# Side-chain requirements of a minibinder against a type III secretion chaperone

A proline in a surface loop, flanked by a tyrosine and a glycine, marked one edge of the site studied here. The target was a type III secretion system chaperone from Comamonadaceae, possibly a single domain of it, and the binder was a 79-residue protein with two helices. All structures, and all judgements of whether an edit raised, lowered or preserved binding, were computed rather than measured.

Target sequence: MSLSDAHSSSTLPLEALVGQPQDAMPDVMAHLAAVEVESAQRFAALMPRVVRKALADADPAAVEQAIADGGFVLNDSTVVMRHNTENDQIEFFCDVGLPEPHALEASYRIALEINLCRTYPGITLGVHPESSRLVATTSIHSLLVGDDEVCLNVLELLTRQVGLLRDSQAIPLQVEV

Starting binder: MSFLNEEEFDELEELTYELMAATIGSAIKRLPKRKKEREERGEDEIDPEDMILERALLHFLQQYLDLLDFLQYMRMRRQ

In silico complex, binder last:
Amino acid sequence: MSLSDAHSSSTLPLEALVGQPQDAMPDVMAHLAAVEVESAQRFAALMPRVVRKALADADPAAVEQAIADGGFVLNDSTVVMRHNTENDQIEFFCDVGLPEPHALEASYRIALEINLCRTYPGITLGVHPESSRLVATTSIHSLLVGDDEVCLNVLELLTRQVGLLRDSQAIPLQVEV
Amino acid sequence: MSFLNEEEFDELEELTYELMAATIGSAIKRLPKRKKEREERGEDEIDPEDMILERALLHFLQQYLDLLDFLQYMRMRRQ
Repeated sequence: MSLSDAHSSSTLPLEALVGQPQDAMPDVMAHLAAVEVESAQRFAALMPRVVRKALADADPAAVEQAIADGGFVLNDSTVVMRHNTENDQIEFFCDVGLPEPHALEASYRIALEINLCRTYPGITLGVHPESSRLVATTSIHSLLVGDDEVCLNVLELLTRQVGLLRDSQAIPLQVEV
Repeated sequence: MSFLNEEEFDELEELTYELMAATIGSAIKRLPKRKKEREERGEDEIDPEDMILERALLHFLQQYLDLLDFLQYMRMRRQ
């Protein structure tokens, strides 16, 4: 027995909400394309400023490489900033580490428990599909980023929470050489 | 085990408050500007993008309110 249909008479189907986009599409599509270009341009300017501020004391060549990569080391953790144009999010990734091989399944289970219980609020743990490393992620809608300091604070809190996770030893991580 | 001292807890709390305040400030500035721009184009309807921005702000703030609670919990466990 399903109660899902009890509300259907007051709920429009997704197709009706989309309507007939061909007839109205040219002006709407031009506007959306302009918004995407503006957002991409804002991120292209923002990311170098954030990296330069985060690495203010670093060698200039390393700073330029970090800008080219979109990634660098902050608080002993490798971080990456990316712009997701599909949902206009600025995405932040922080490497956590590679679990010990004999404890891989248990480590990933603990990571899933951490996500569900929100033991480290503000981050989500994932497994990198190529390296099997644990990665902490968070994001913020680009419209909420009023200045560079927003991103610097997100990065600081992200890397600090990863540090707390590592120090807890809840997940047995391999020692990096 | 205690791996954060009182000053480090205070620092993380301050950063969390500063981040929340900065994102609220961005939203407060952007929403009236976006409404004014729509009115200049002759549009009076609610822009779905503004609803997305407001929801994004609420979810973001809840995330960092939870972090503040976590930091307070960790501080109390030290005692």

Each trial edited the best design so far, termed the parent, and was compared with it.

## Trial 1. K29R

Computed against the parent, K29R was flat for binding. Neither lysine nor arginine at this helix 1 position made steady contact with the target, and the charge was conserved. The edit was not retained.

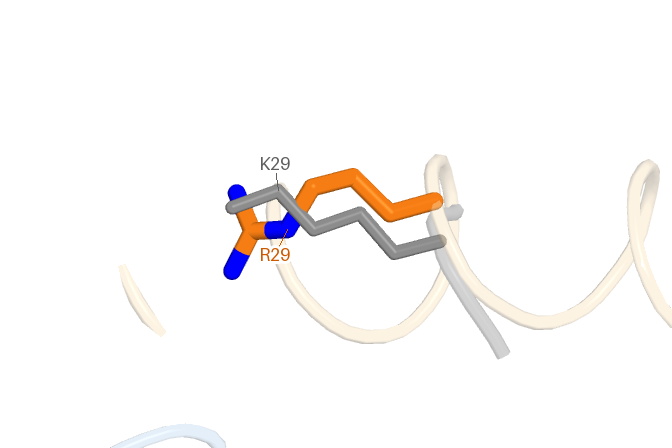
K29R, with the old side chain in gray and the new in orange; target residues, blue in these close-ups, are too distant to be drawn. In every panel, a dashed line is a polar contact in that particular model; the text follows the consensus of the predictions, so the two can differ.

## Trial 2. R34E and L53N

With R34E and L53N together, affinity was expected to decrease, and the variant could not be placed confidently on the target. R34, in helix 1, had made no steady contact, whereas L53, in helix 2, had rested on target L143 and L144. A polar amide against these leucines was a plausible cause, although the charge reversal may have contributed. Both edits were discarded.

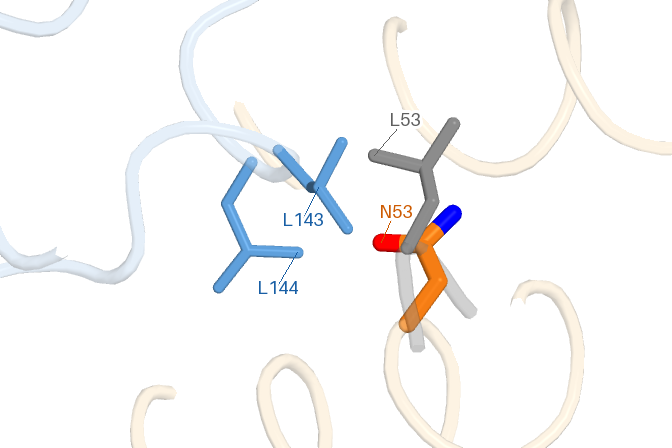
L53N beside target L143 and L144.

## Trial 3. A56P

With A56P, predicted affinity stayed about where it was. Proline lay against target H141, as alanine had. Binder F60 lost contact with target L144, and binder Q63 lost its hydrogen bond and packing with target G122. Proline can distort a helix, which might explain these changes along helix 2. The parent was kept.

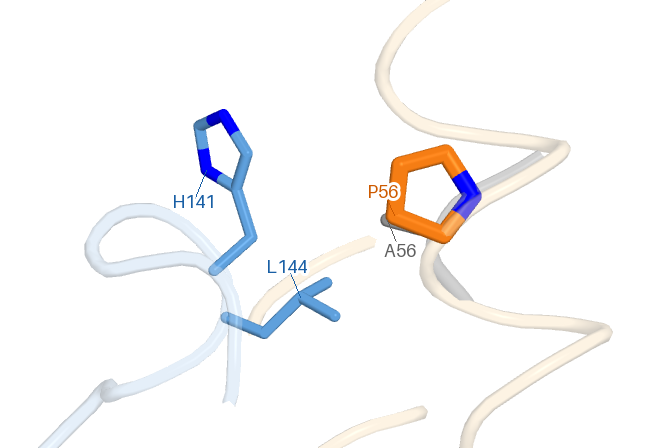
A56P beside target H141 and L144.

## Trial 4. L53D

Weaker binding was computed for L53D, and again no reliable pose emerged. This edit isolated position 53, placing a carboxylate where leucine had met target L143 and L144. Charged groups are costly to bury, and both polar replacements were consistent with a need for a hydrophobic side chain here. Leucine remained.

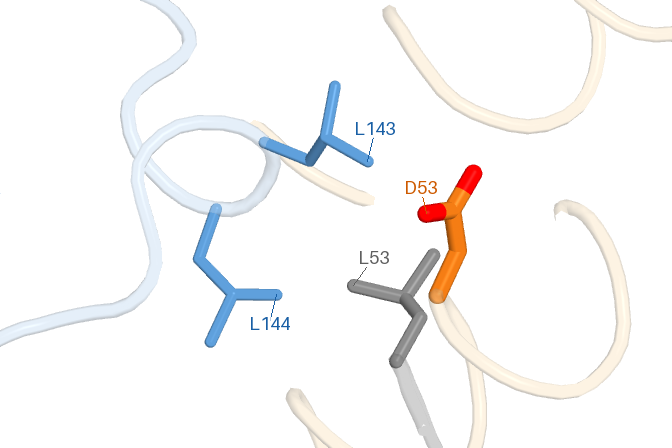
L53D beside target L143 and L144.

## Trial 5. L12E and F70M

The pair L12E and F70M was assessed as a predicted loss, with the binding position left uncertain. Binder L12 had lain against target R160, and binder F70 against target Y120 and P121. One edit put charge into a nonpolar contact and the other removed an aromatic ring, but their effects could not be separated. Neither was kept.

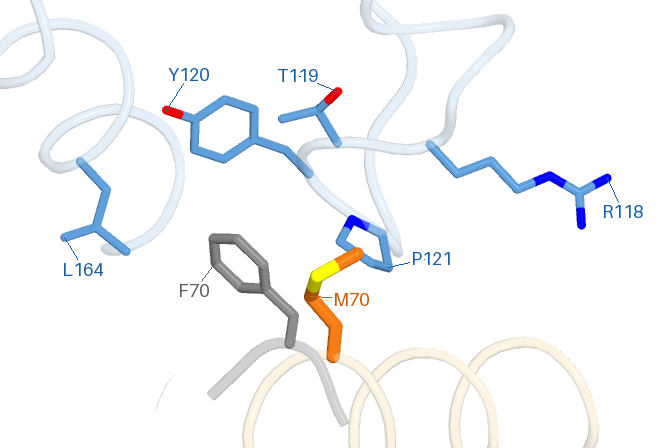
F70M, laid onto the earlier design's pose, beside target R118, T119, Y120, P121 and L164.

## Trial 6. F3Y

Relative to the parent, F3Y was computed to be strongly positive for binding. Neither residue in this N-terminal loop position touched the target steadily, so direct contacts did not explain the gain. Elsewhere, binder E8 and L12 gained packing on target L164, and L12 also met Q161. Binder R30 lost an unfavorable proximity to target R42 and its packing on L143, while binder L19 left target V150. The added hydroxyl may have altered how helix 1 sat. This variant became the parent.

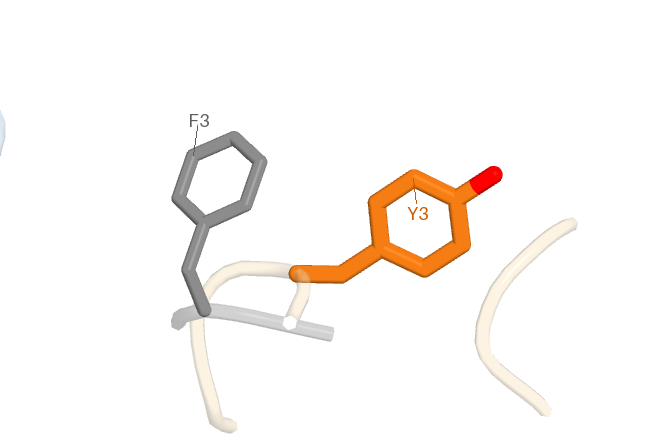
F3Y, with the old binder laid onto the new pose and no target residue close enough to be drawn.

## Trial 7. G25K

On introducing G25K, affinity was expected to fall. Neither residue at this helix 1 position had a steady target partner. Binder Y3 reached target T119 and A170, and binder A22 reached E149, but L53 lost contact with target L144. That loss may have outweighed the additions, and the edit was dropped.

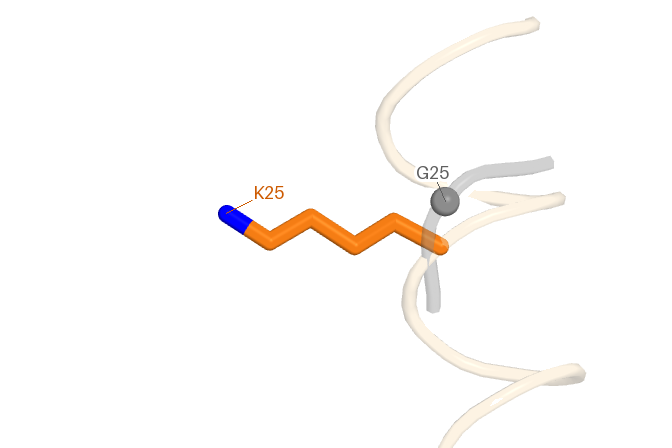
G25K, with no target residue close enough to be drawn.

## Trial 8. G25K and Q72R

With G25K and Q72R, modelled affinity fell. Position 72, in helix 2, made no steady contact before or after, and neither did position 25. Binder A22 again gained target E149 while L53 lost L144. The repetition suggested an indirect effect of K25 that R72 did not offset. The parent stood.

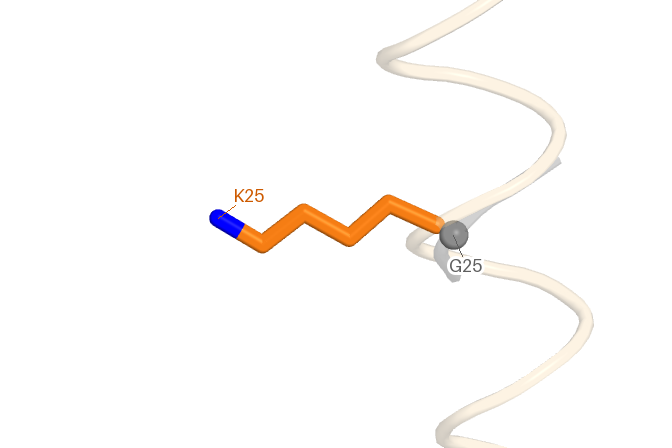
G25K in the double variant, with no target residue near enough to be shown.

## Trial 9. E49I

The computation for E49I indicated weaker binding. Glutamate at this helix 2 position had only grazed target V35 and L143, whereas isoleucine packed against both. Closer packing therefore did not explain the outcome; the negative charge may have been useful near target R42. Glutamate was retained.

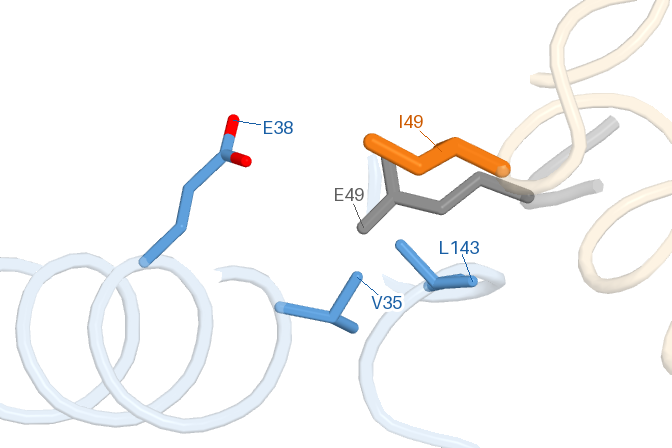
E49I beside target V35, E38 and L143.

## Trial 10. L19T

Evaluation of L19T returned a predicted loss. Leucine, in helix 1, had contacted target N153 and V154; threonine hydrogen-bonded to N153 but no longer reached V154. The binder shifted, gaining contacts from S26 to target L144 but losing the salt bridge from E11 to target R160 and packing on Q161 and L164. The hydrogen bond apparently could not replace leucine's nonpolar bulk, and the edit was rejected.

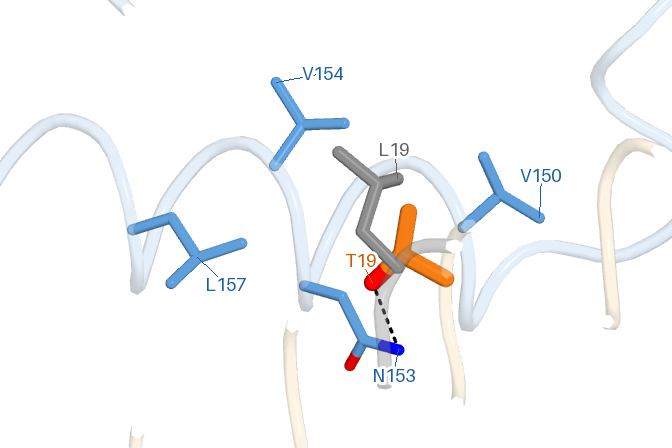
L19T beside target V150, N153, V154 and L157.

## Trial 11. R30W

Compared with the parent, R30W was computed to be strongly negative for binding. Arginine, in helix 1, had hydrogen-bonded to the backbone of target L143 and lain against G146. Tryptophan packed on L143 but made neither interaction. Binder S26 gained backbone hydrogen bonds, yet binder L12, L15 and I52 lost contacts with target Q161, R160 and L143, respectively. The exposed backbone seemed to suit a flexible donor better than a rigid ring. Arginine stayed.

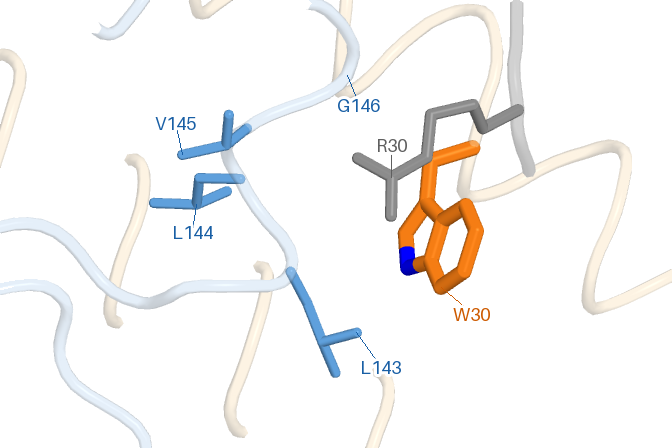
R30W beside target L143, L144, V145 and G146.

## Trial 12. A22I

In the case of A22I, affinity was expected to decrease sharply. Alanine had sat against target V150, whereas isoleucine met E149. The pose shifted and, despite new contacts elsewhere, binder E8 and L12 lost their packing around target Q161 and L164. The branched side chain was probably too large for this position, displacing helix 1. It was not adopted.

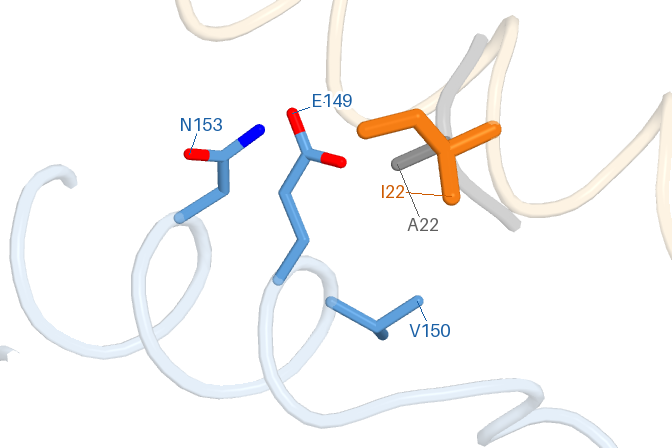
A22I beside target E149, V150 and N153.

## Trial 13. E18K and F70N

With E18K and F70N, predicted affinity rose. In helix 1, lysine packed on target N153, which glutamate had only brushed, and its positive charge may have suited nearby target E156. In helix 2, asparagine kept phenylalanine's contacts with target R118 and P121, while binder L67 gained G122. Neither edit could be credited alone, and both entered the new parent.

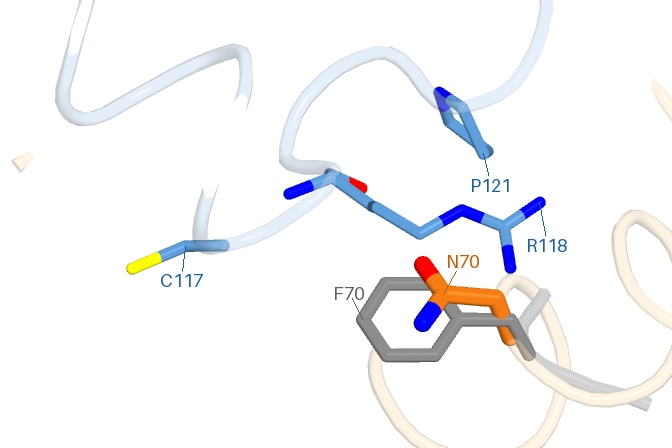
F70N beside target C117, R118 and P121.

## Trial 14. L67H

Tighter binding was computed for L67H. Histidine preserved leucine's contacts with target P121 and G122, added R118, and hydrogen-bonded to the G122 backbone. A ring able both to pack and to hydrogen-bond appeared well suited to this loop. Binder Y3 also gained target S168 and A170, and binder Y64 gained G122, although N70 left P121. The edit was carried forward.

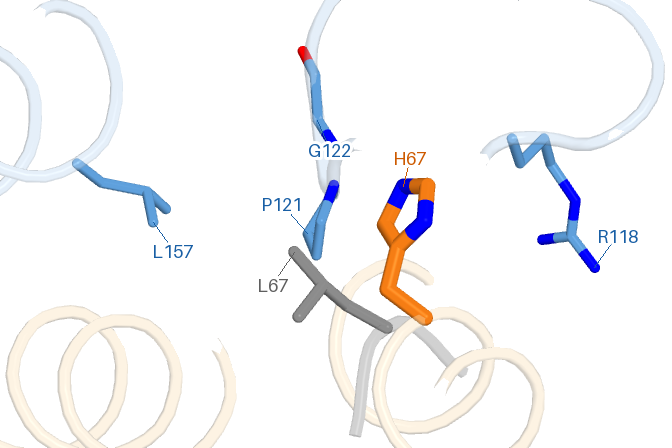
L67H beside target R118, P121, G122 and L157.

## Trial 15. T16V

When T16V was assessed, the prediction was neutral. Valine, in helix 1, packed on target P121 and L157, which threonine had scarcely touched. Replacing a hydroxyl with a methyl group brought closer contact without evident benefit, so the parent was kept.

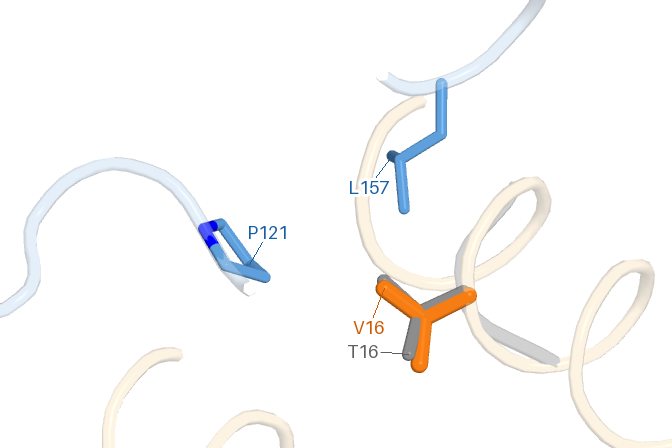
T16V beside target P121 and L157.

## The final design and the preferences of the site

The best design, from trial 14, carried F3Y, E18K, L67H and F70N. Its interface was modelled with confidence, and its predicted binding was far better than at the start.

Final binder: MSYLNEEEFDELEELTYKLMAATIGSAIKRLPKRKKEREERGEDEIDPEDMILERALLHFLQQYLDHLDNLQYMRMRRQ

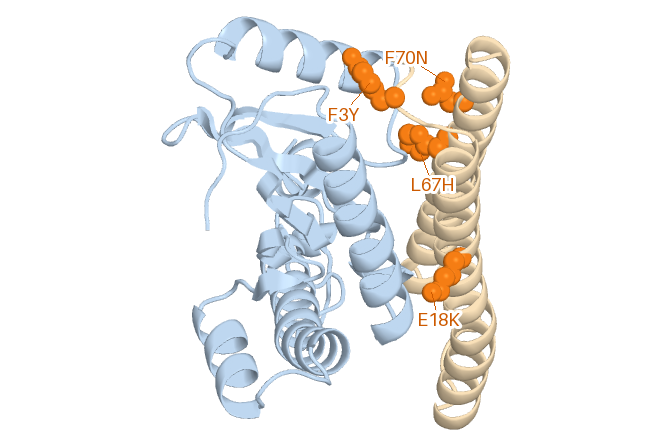
The final complex, with the target in pale blue, the binder in pale orange and side chains that differ from the start as orange spheres.

The predictions favored a nonpolar core with polar edges. Binder T23, I52, L53, A56, L57 and F60 covered the target patch of I140, H141, L143 and L144, while binder L12, L15 and L19 lined the target helix from N153 to L164. Leucine was preferred at 19 and 53, small residues at 22 and 25, and tyrosine at 3.

At the edges, the models favored hydrogen bonds to the target backbone: binder R30 with L143, H67 with G122, and N70 with C117 and R118. Binder E11, K18 and E49 formed salt bridges with target R160, E156 and R42, respectively. The predictions argued against polar replacements at 19 or 53, added bulk at 22, lysine at 25, and trading R30 or E49 for hydrophobic packing.